# Side-chain edits in a minibinder against a calcineurin-like phosphoesterase

The target was a calcineurin-like phosphoesterase domain-containing protein from Bacillota.

Target sequence: MRLFAIGDLHMSGGDDKPMDIFGPQWDRHFFHIRENWLNLVRDEDVVLVPGDISWAMQLQDAAEDLAEIGRLPGRKILCKGNHDYWWNSISRVRSVVPPSITVLQHSAADLKDFVVCGTRGWMIPTKDTPLGAQDEKIYLREAERLRLALDAAAGMADGRPLIAMMHYPPLLNGEMDSAYTALMEEYHVHTAVYGHLHGAGIQIGFTGEHNGVRYELVSCDSIGFSPKLILEK

Starting binder sequence: MSDLTEELRRRLERAMRELGIEDVSFSDEEIDREAREFERRYNGSPIFRAYFGAEDDWGYESALRDFVMPRIEALLEDDDDDDDDDR

All structures and outcomes below were computed, not measured, and reflect assessments of the predicted binding interface.

## The fourth helix and nearby loops

The first candidate was S62R/D66E/P70D. In the binder's fourth helix, S62 grazed target F22, D66 hydrogen-bonded to target N82 and H83, and P70 lay against target W122. This variant was predicted to bind more avidly than the starting design and became the working design. R62 rested on target I21, E66 kept its hydrogen bonds while packing against target H83, and D70 added hydrogen bonds to target N82 and Y85. Carboxylates may suit this polar patch, and removing proline may have steadied the helix, although no edit was tested alone.

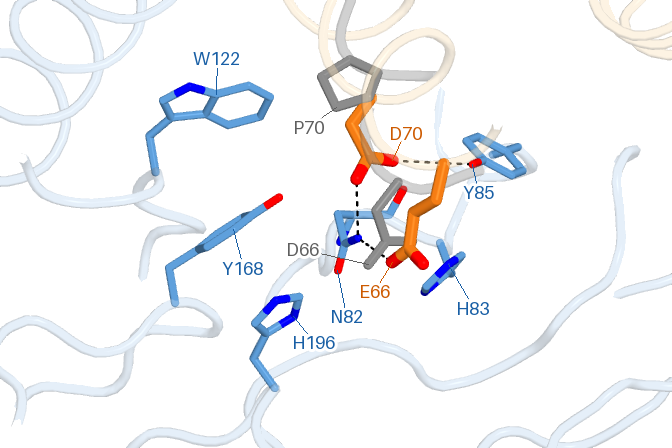
P70D and D66E near target N82, H83, Y85 and W122, with old side chains in gray, new ones in orange and target residues in blue. The close-ups each come from a single predicted structure, whose polar contacts are dashed; the text goes by what most predictions agree on, which may be fewer bonds.

In G44A/W58M/D81H, G44 had brushed target T129, loop residue W58 had lain on target I21, and D81 had skimmed target N88, S89 and Q105. The change was judged probably neutral for predicted binding, and the working design was retained. A44 remained marginal, while M58 and H81 found no stable partner, suggesting that the original contacts contributed little.

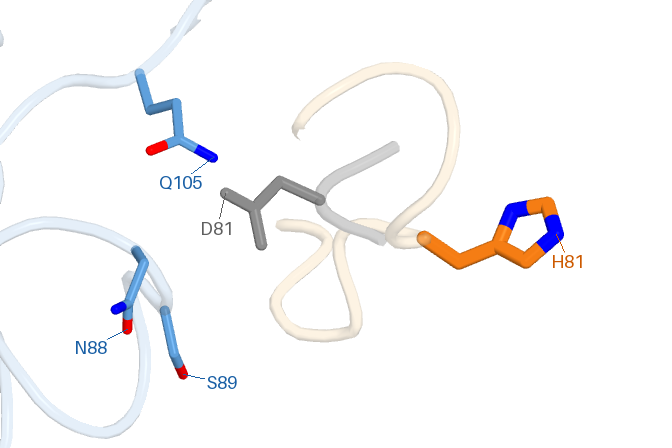
D81H beside target N88, S89 and Q105.

A74E/D81E/D85A altered A74, which sat against target W122 and I138 with a backbone hydrogen bond to target R141, and two tail aspartates that only grazed the target. The variant appeared, by prediction, to bind far less strongly than the working design and was discarded. No reliable binding mode emerged. A charge pressed against nonpolar side chains at position 74 was a plausible cause, though the tail edits could not be excluded.

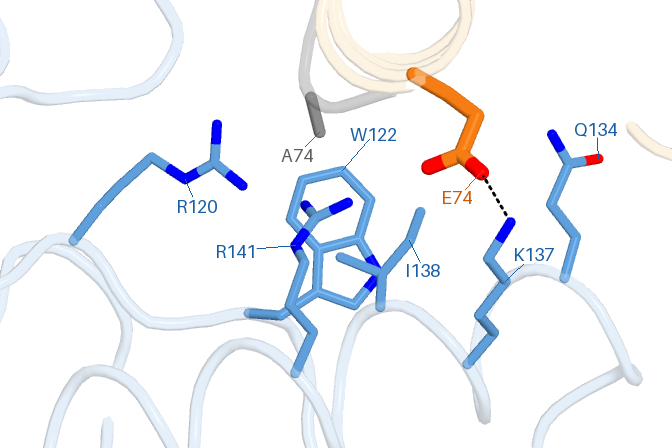
A74E among target W122, Q134, I138 and R141.

## The third helix and the H196 region

G20F/Y51L/R62N replaced G20, at the fringe of target Q58, and R62, on target I21. It also removed Y51, a third-helix residue nestled among target M123, Y168, P169, L172 and H196. With these edits, the binder was expected to grip more loosely than the working design, which stayed in place. F20 met target Q58 and N62 met target F22, but L51 reached only target L172 and I204. Leucine probably could not fill the space occupied by the aromatic ring.

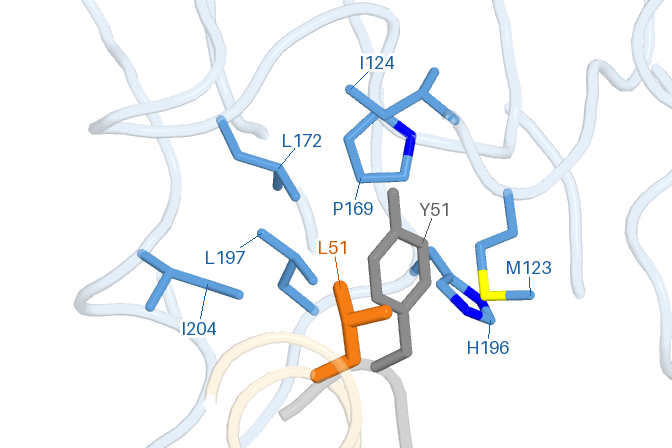
Y51L near target M123, P169, L172, H196 and I204.

## The basic patch and the N82/H83 site

R62E/E77D/D85Q changed R62 on target I21, the peripheral D85, and E77, which formed salt bridges with target K80, R120, R141 and R145. These edits were expected to weaken the complex and were not kept. E62 still touched target I21 and Q85 had no lasting contact, while D77 retained salt bridges only to target R120 and R145. The shorter acid may have spanned this basic patch less well, although the charge reversal at 62 could also have mattered.

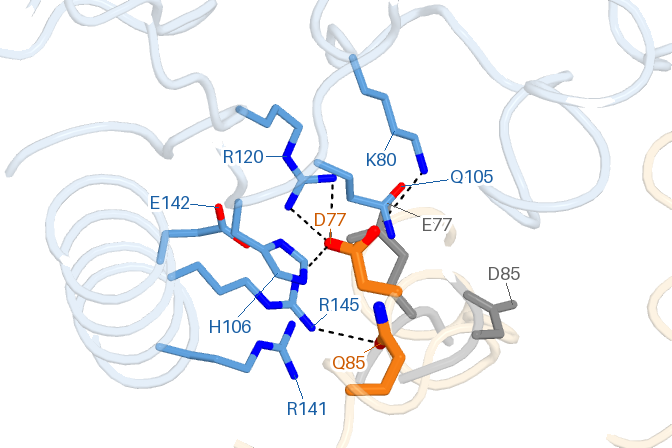
E77D and D85Q with target K80, H106, R120, R141 and R145.

R62Y/E66K/E77L again replaced R62 on target I21, along with the glutamates facing target N82/H83 and the basic patch. The variant was likely, on the modelling, to bind far less avidly than the working design and was dropped. It could not be placed on the target with confidence. Losing both carboxylates presumably removed complementary hydrogen bonds and charge pairs at once.

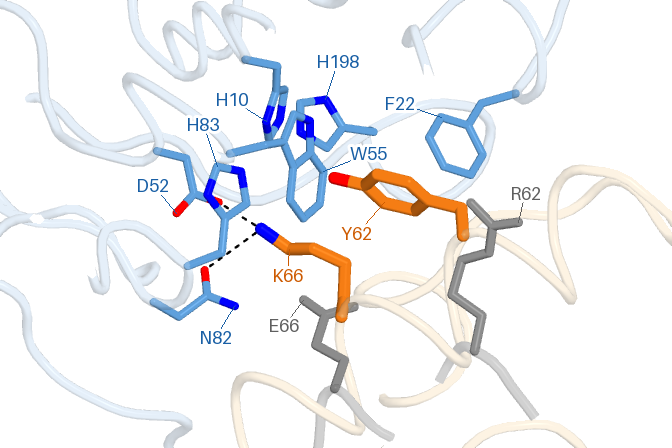
E66K and R62Y near target F22, D52, N82 and H83.

Y51I/W58V/E66L removed the tyrosine from its pocket around target M123 and H196, the tryptophan from target I21, and the glutamate from target N82 and H83. The computed verdict was a probably poorer binder, so the working design stood. The binder shifted: I51 touched only target I204, V58 had no stable contact, and L66 lay on target I21 and F22. These aliphatic side chains apparently replaced neither the ring's broad packing nor the acid's hydrogen bonds.

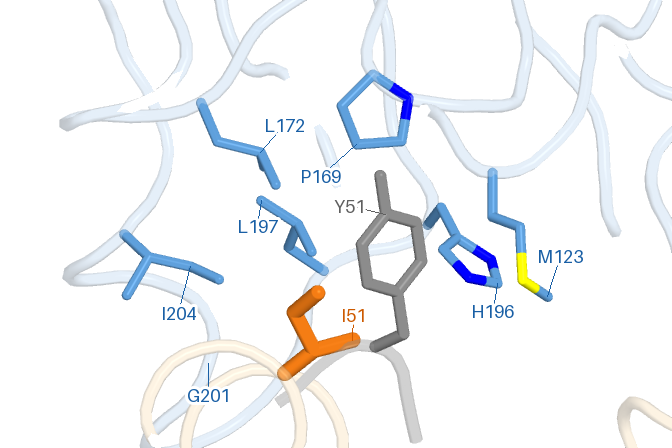
Y51I near target M123, P169, H196 and I204.

## The first helix and the surface around Y85

In E18L/L19K/S45R, first-helix E18 had made a backbone hydrogen bond to target Q58, L19 had rested on target M57 and Y85, and loop residue S45 had hydrogen-bonded to target D128. Predicted binding seemed much weaker than for the working design, and the edits were rejected. No dependable complex was obtained. Lysine may have suited the leucine's hydrophobic site poorly, and arginine may have crowded the serine's.

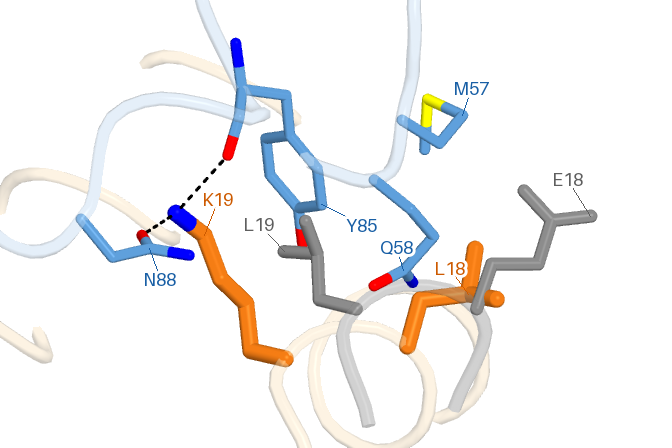
L19K and E18L beside target M57, Q58 and Y85.

L19A/D70R/D78F changed the same leucine, D70 against target N82, Y85 and W122, and D78, which paired with target R141. Once these edits were made, the expected grip was far looser than that of the working design, which was kept. The binder's position was again unresolved. Reduced hydrophobic packing and the loss of two acids near the target's arginines were both plausible causes.

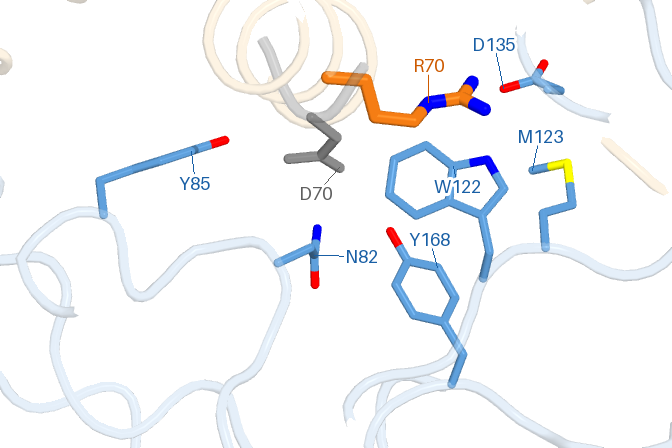
D70R among target N82, Y85, W122 and D135.

A15S/E66R/M69A altered A15 at the edge of target M57, E66 at target N82 and H83, and M69 on target Y85. The combination was predicted to weaken the complex and was not carried forward. S15 stayed marginal, R66 formed a salt bridge with target D52 and hydrogen bonds with target H196, and A69 scarcely reached target Y85. The arginine's new partners apparently did not offset the loss of the glutamate's contacts, the methionine's packing, or both.

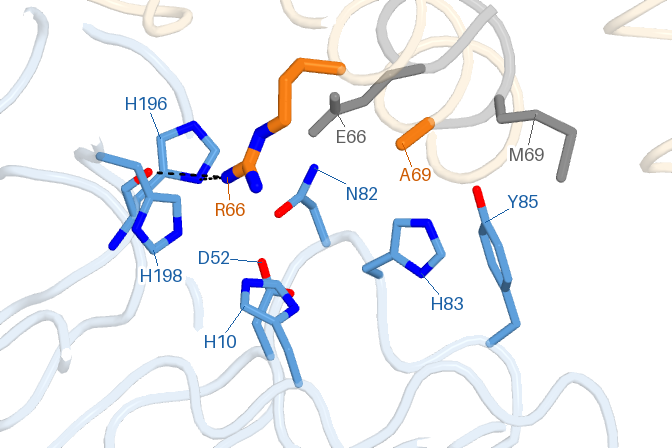
E66R and M69A near target D52, N82, H83, Y85 and H196.

## The D128 and H198 loops and the W122 surface

I47T/G53N/A74I changed I47 on target T126, G53 loosely beside target F22 and H198, and A74 on target W122 and I138. The variant was predicted to bind more avidly than the working design and replaced it. In a shifted pose, T47 kept its contact with target T126 and hydrogen-bonded to target D128. N53 lay along target H198 and G199, hydrogen-bonding to the backbone of target A200, while I74 covered target W122, Q134, D135 and I138. Polar groups at the loops and added nonpolar bulk at 74 could each have helped. D70 now only packed on target W122, and D78 no longer paired with target R141.

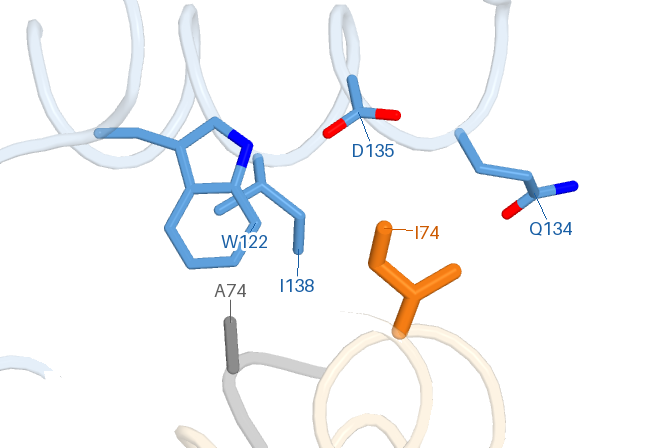
A74I with target W122, Q134, D135 and I138, the old binder laid onto the new pose.

S45K/D70E/R87Q replaced S45, hydrogen-bonded to target D128 and T129, D70 on target W122, and the unengaged terminal R87. Computation marked it as probably a poorer binder than the working design, and it was set aside. K45 leaned on target D128 without the serine's hydrogen bonds, neighbouring T47 lost contacts, and Q87 remained free. E70 approached target D135, so charge repulsion may have compounded the disturbance at the loop.

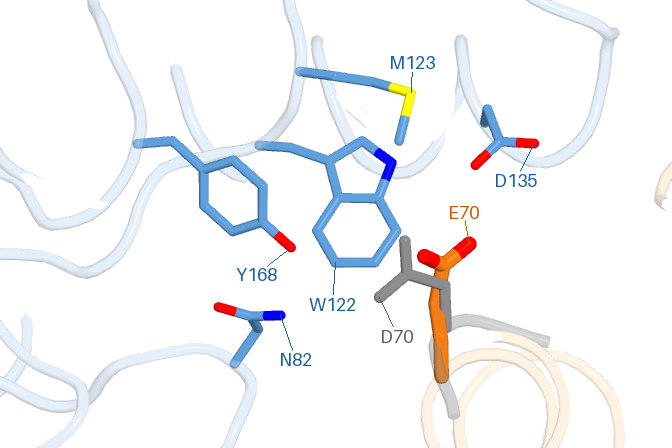
D70E near target N82, W122 and D135.

R33K/N53D/D79E changed two residues without stable target contacts, together with N53 beside target H198, G199 and A200. The modelled variant seemed to bind less strongly than the working design, which was retained. D53 reproduced the asparagine's contacts, and K33 and E79 stayed unengaged. Binder F52 lost its packing on target H196, but the contacts did not clearly explain the result.

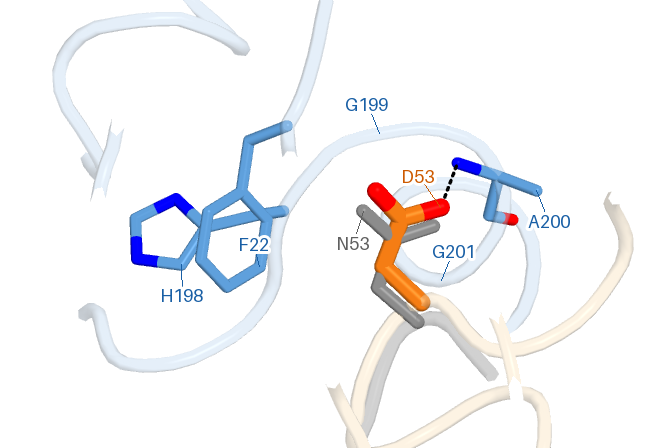
N53D beside target H198, G199 and A200.

## The Q134/D135 helix and surrounding contacts

In R65P/E66Y/R71S, R65 had grazed target I21, E66 had hydrogen-bonded to target N82 and H83, and R71 had paired with target D135. With these edits, the binder was expected to hold on far more loosely than the working design, and they were discarded. The pose moved, and binder L19 left target M57 and Y85. P65 had no stable contact, Y66 lay on target W55 and H83, and S71 only brushed target W122. A mid-helix proline may have distorted the binder, adding to the lost polar interactions.

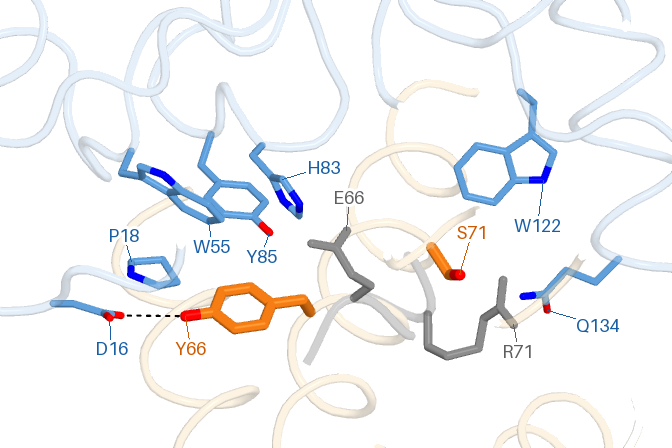
E66Y and R71S near target W55, H83, W122 and Q134.

E34W/W58G/D78E changed second-helix E34 and fourth-helix D78, neither stably engaged, and W58 on target I21. The edits were expected to strengthen the complex and were adopted. W34 packed against and hydrogen-bonded to target Q134, which also gained a hydrogen bond from binder E30 and a light touch from E78. G58 had no stable contact. The indole, offering both a broad face and a hydrogen-bond donor, may have extended the interface, though its contribution was not isolated.

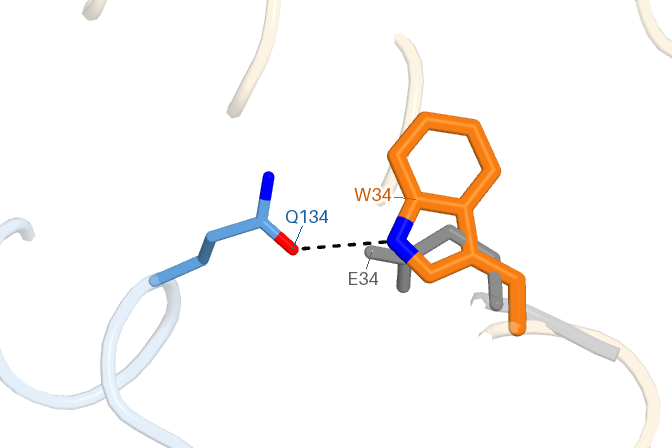
E34W beside target Q134.

## Requirements of the interface

The best design combined S62R/D66E/P70D, I47T/G53N/A74I and E34W/W58G/D78E. It had a confidently modelled interface and was predicted to bind far better than the starting design.

Final binder sequence: MSDLTEELRRRLERAMRELGIEDVSFSDEEIDRWAREFERRYNGSPTFRAYFNAEDDGGYERALREFVMDRIEILLEEDDDDDDDDR

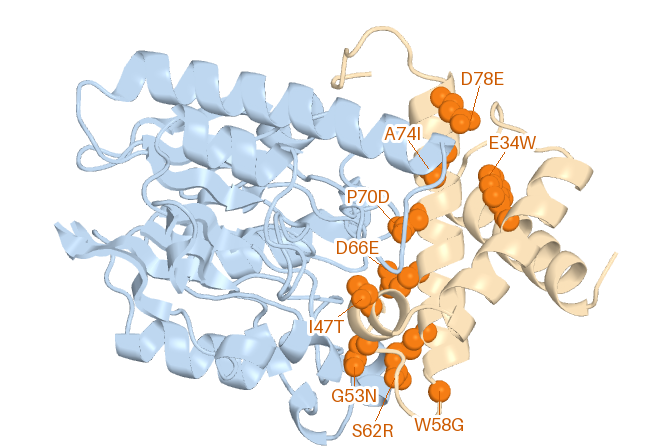
The final complex, with the target in pale blue, the binder in pale orange and side chains that differ from the start as orange spheres.

Because edits came in groups, preferences at single positions remain inferences. The predictions favored an aromatic residue at binder position 51 against target M123, Y168, P169 and H196, hydrophobic L19 and M69 around target Y85, and nonpolar bulk at 74 on target W122. Among charged residues, they favored glutamate at 66 for target N82 and H83, aspartate at 70, glutamate at 77 for the target's arginine patch, and R71 opposite target D135. At the margins, they favored small hydroxyl residues at 45 and 47 for target D128, asparagine at 53 near target A200, and tryptophan at 34 on target Q134. The tryptophan at 58 appeared dispensable.

The predictions disfavored candidates with aliphatic residues at 51, non-acidic residues at 66, charge at 19 or 74, long basic side chains at 45, shortened or neutralized E77, or proline at 65 within the fourth helix.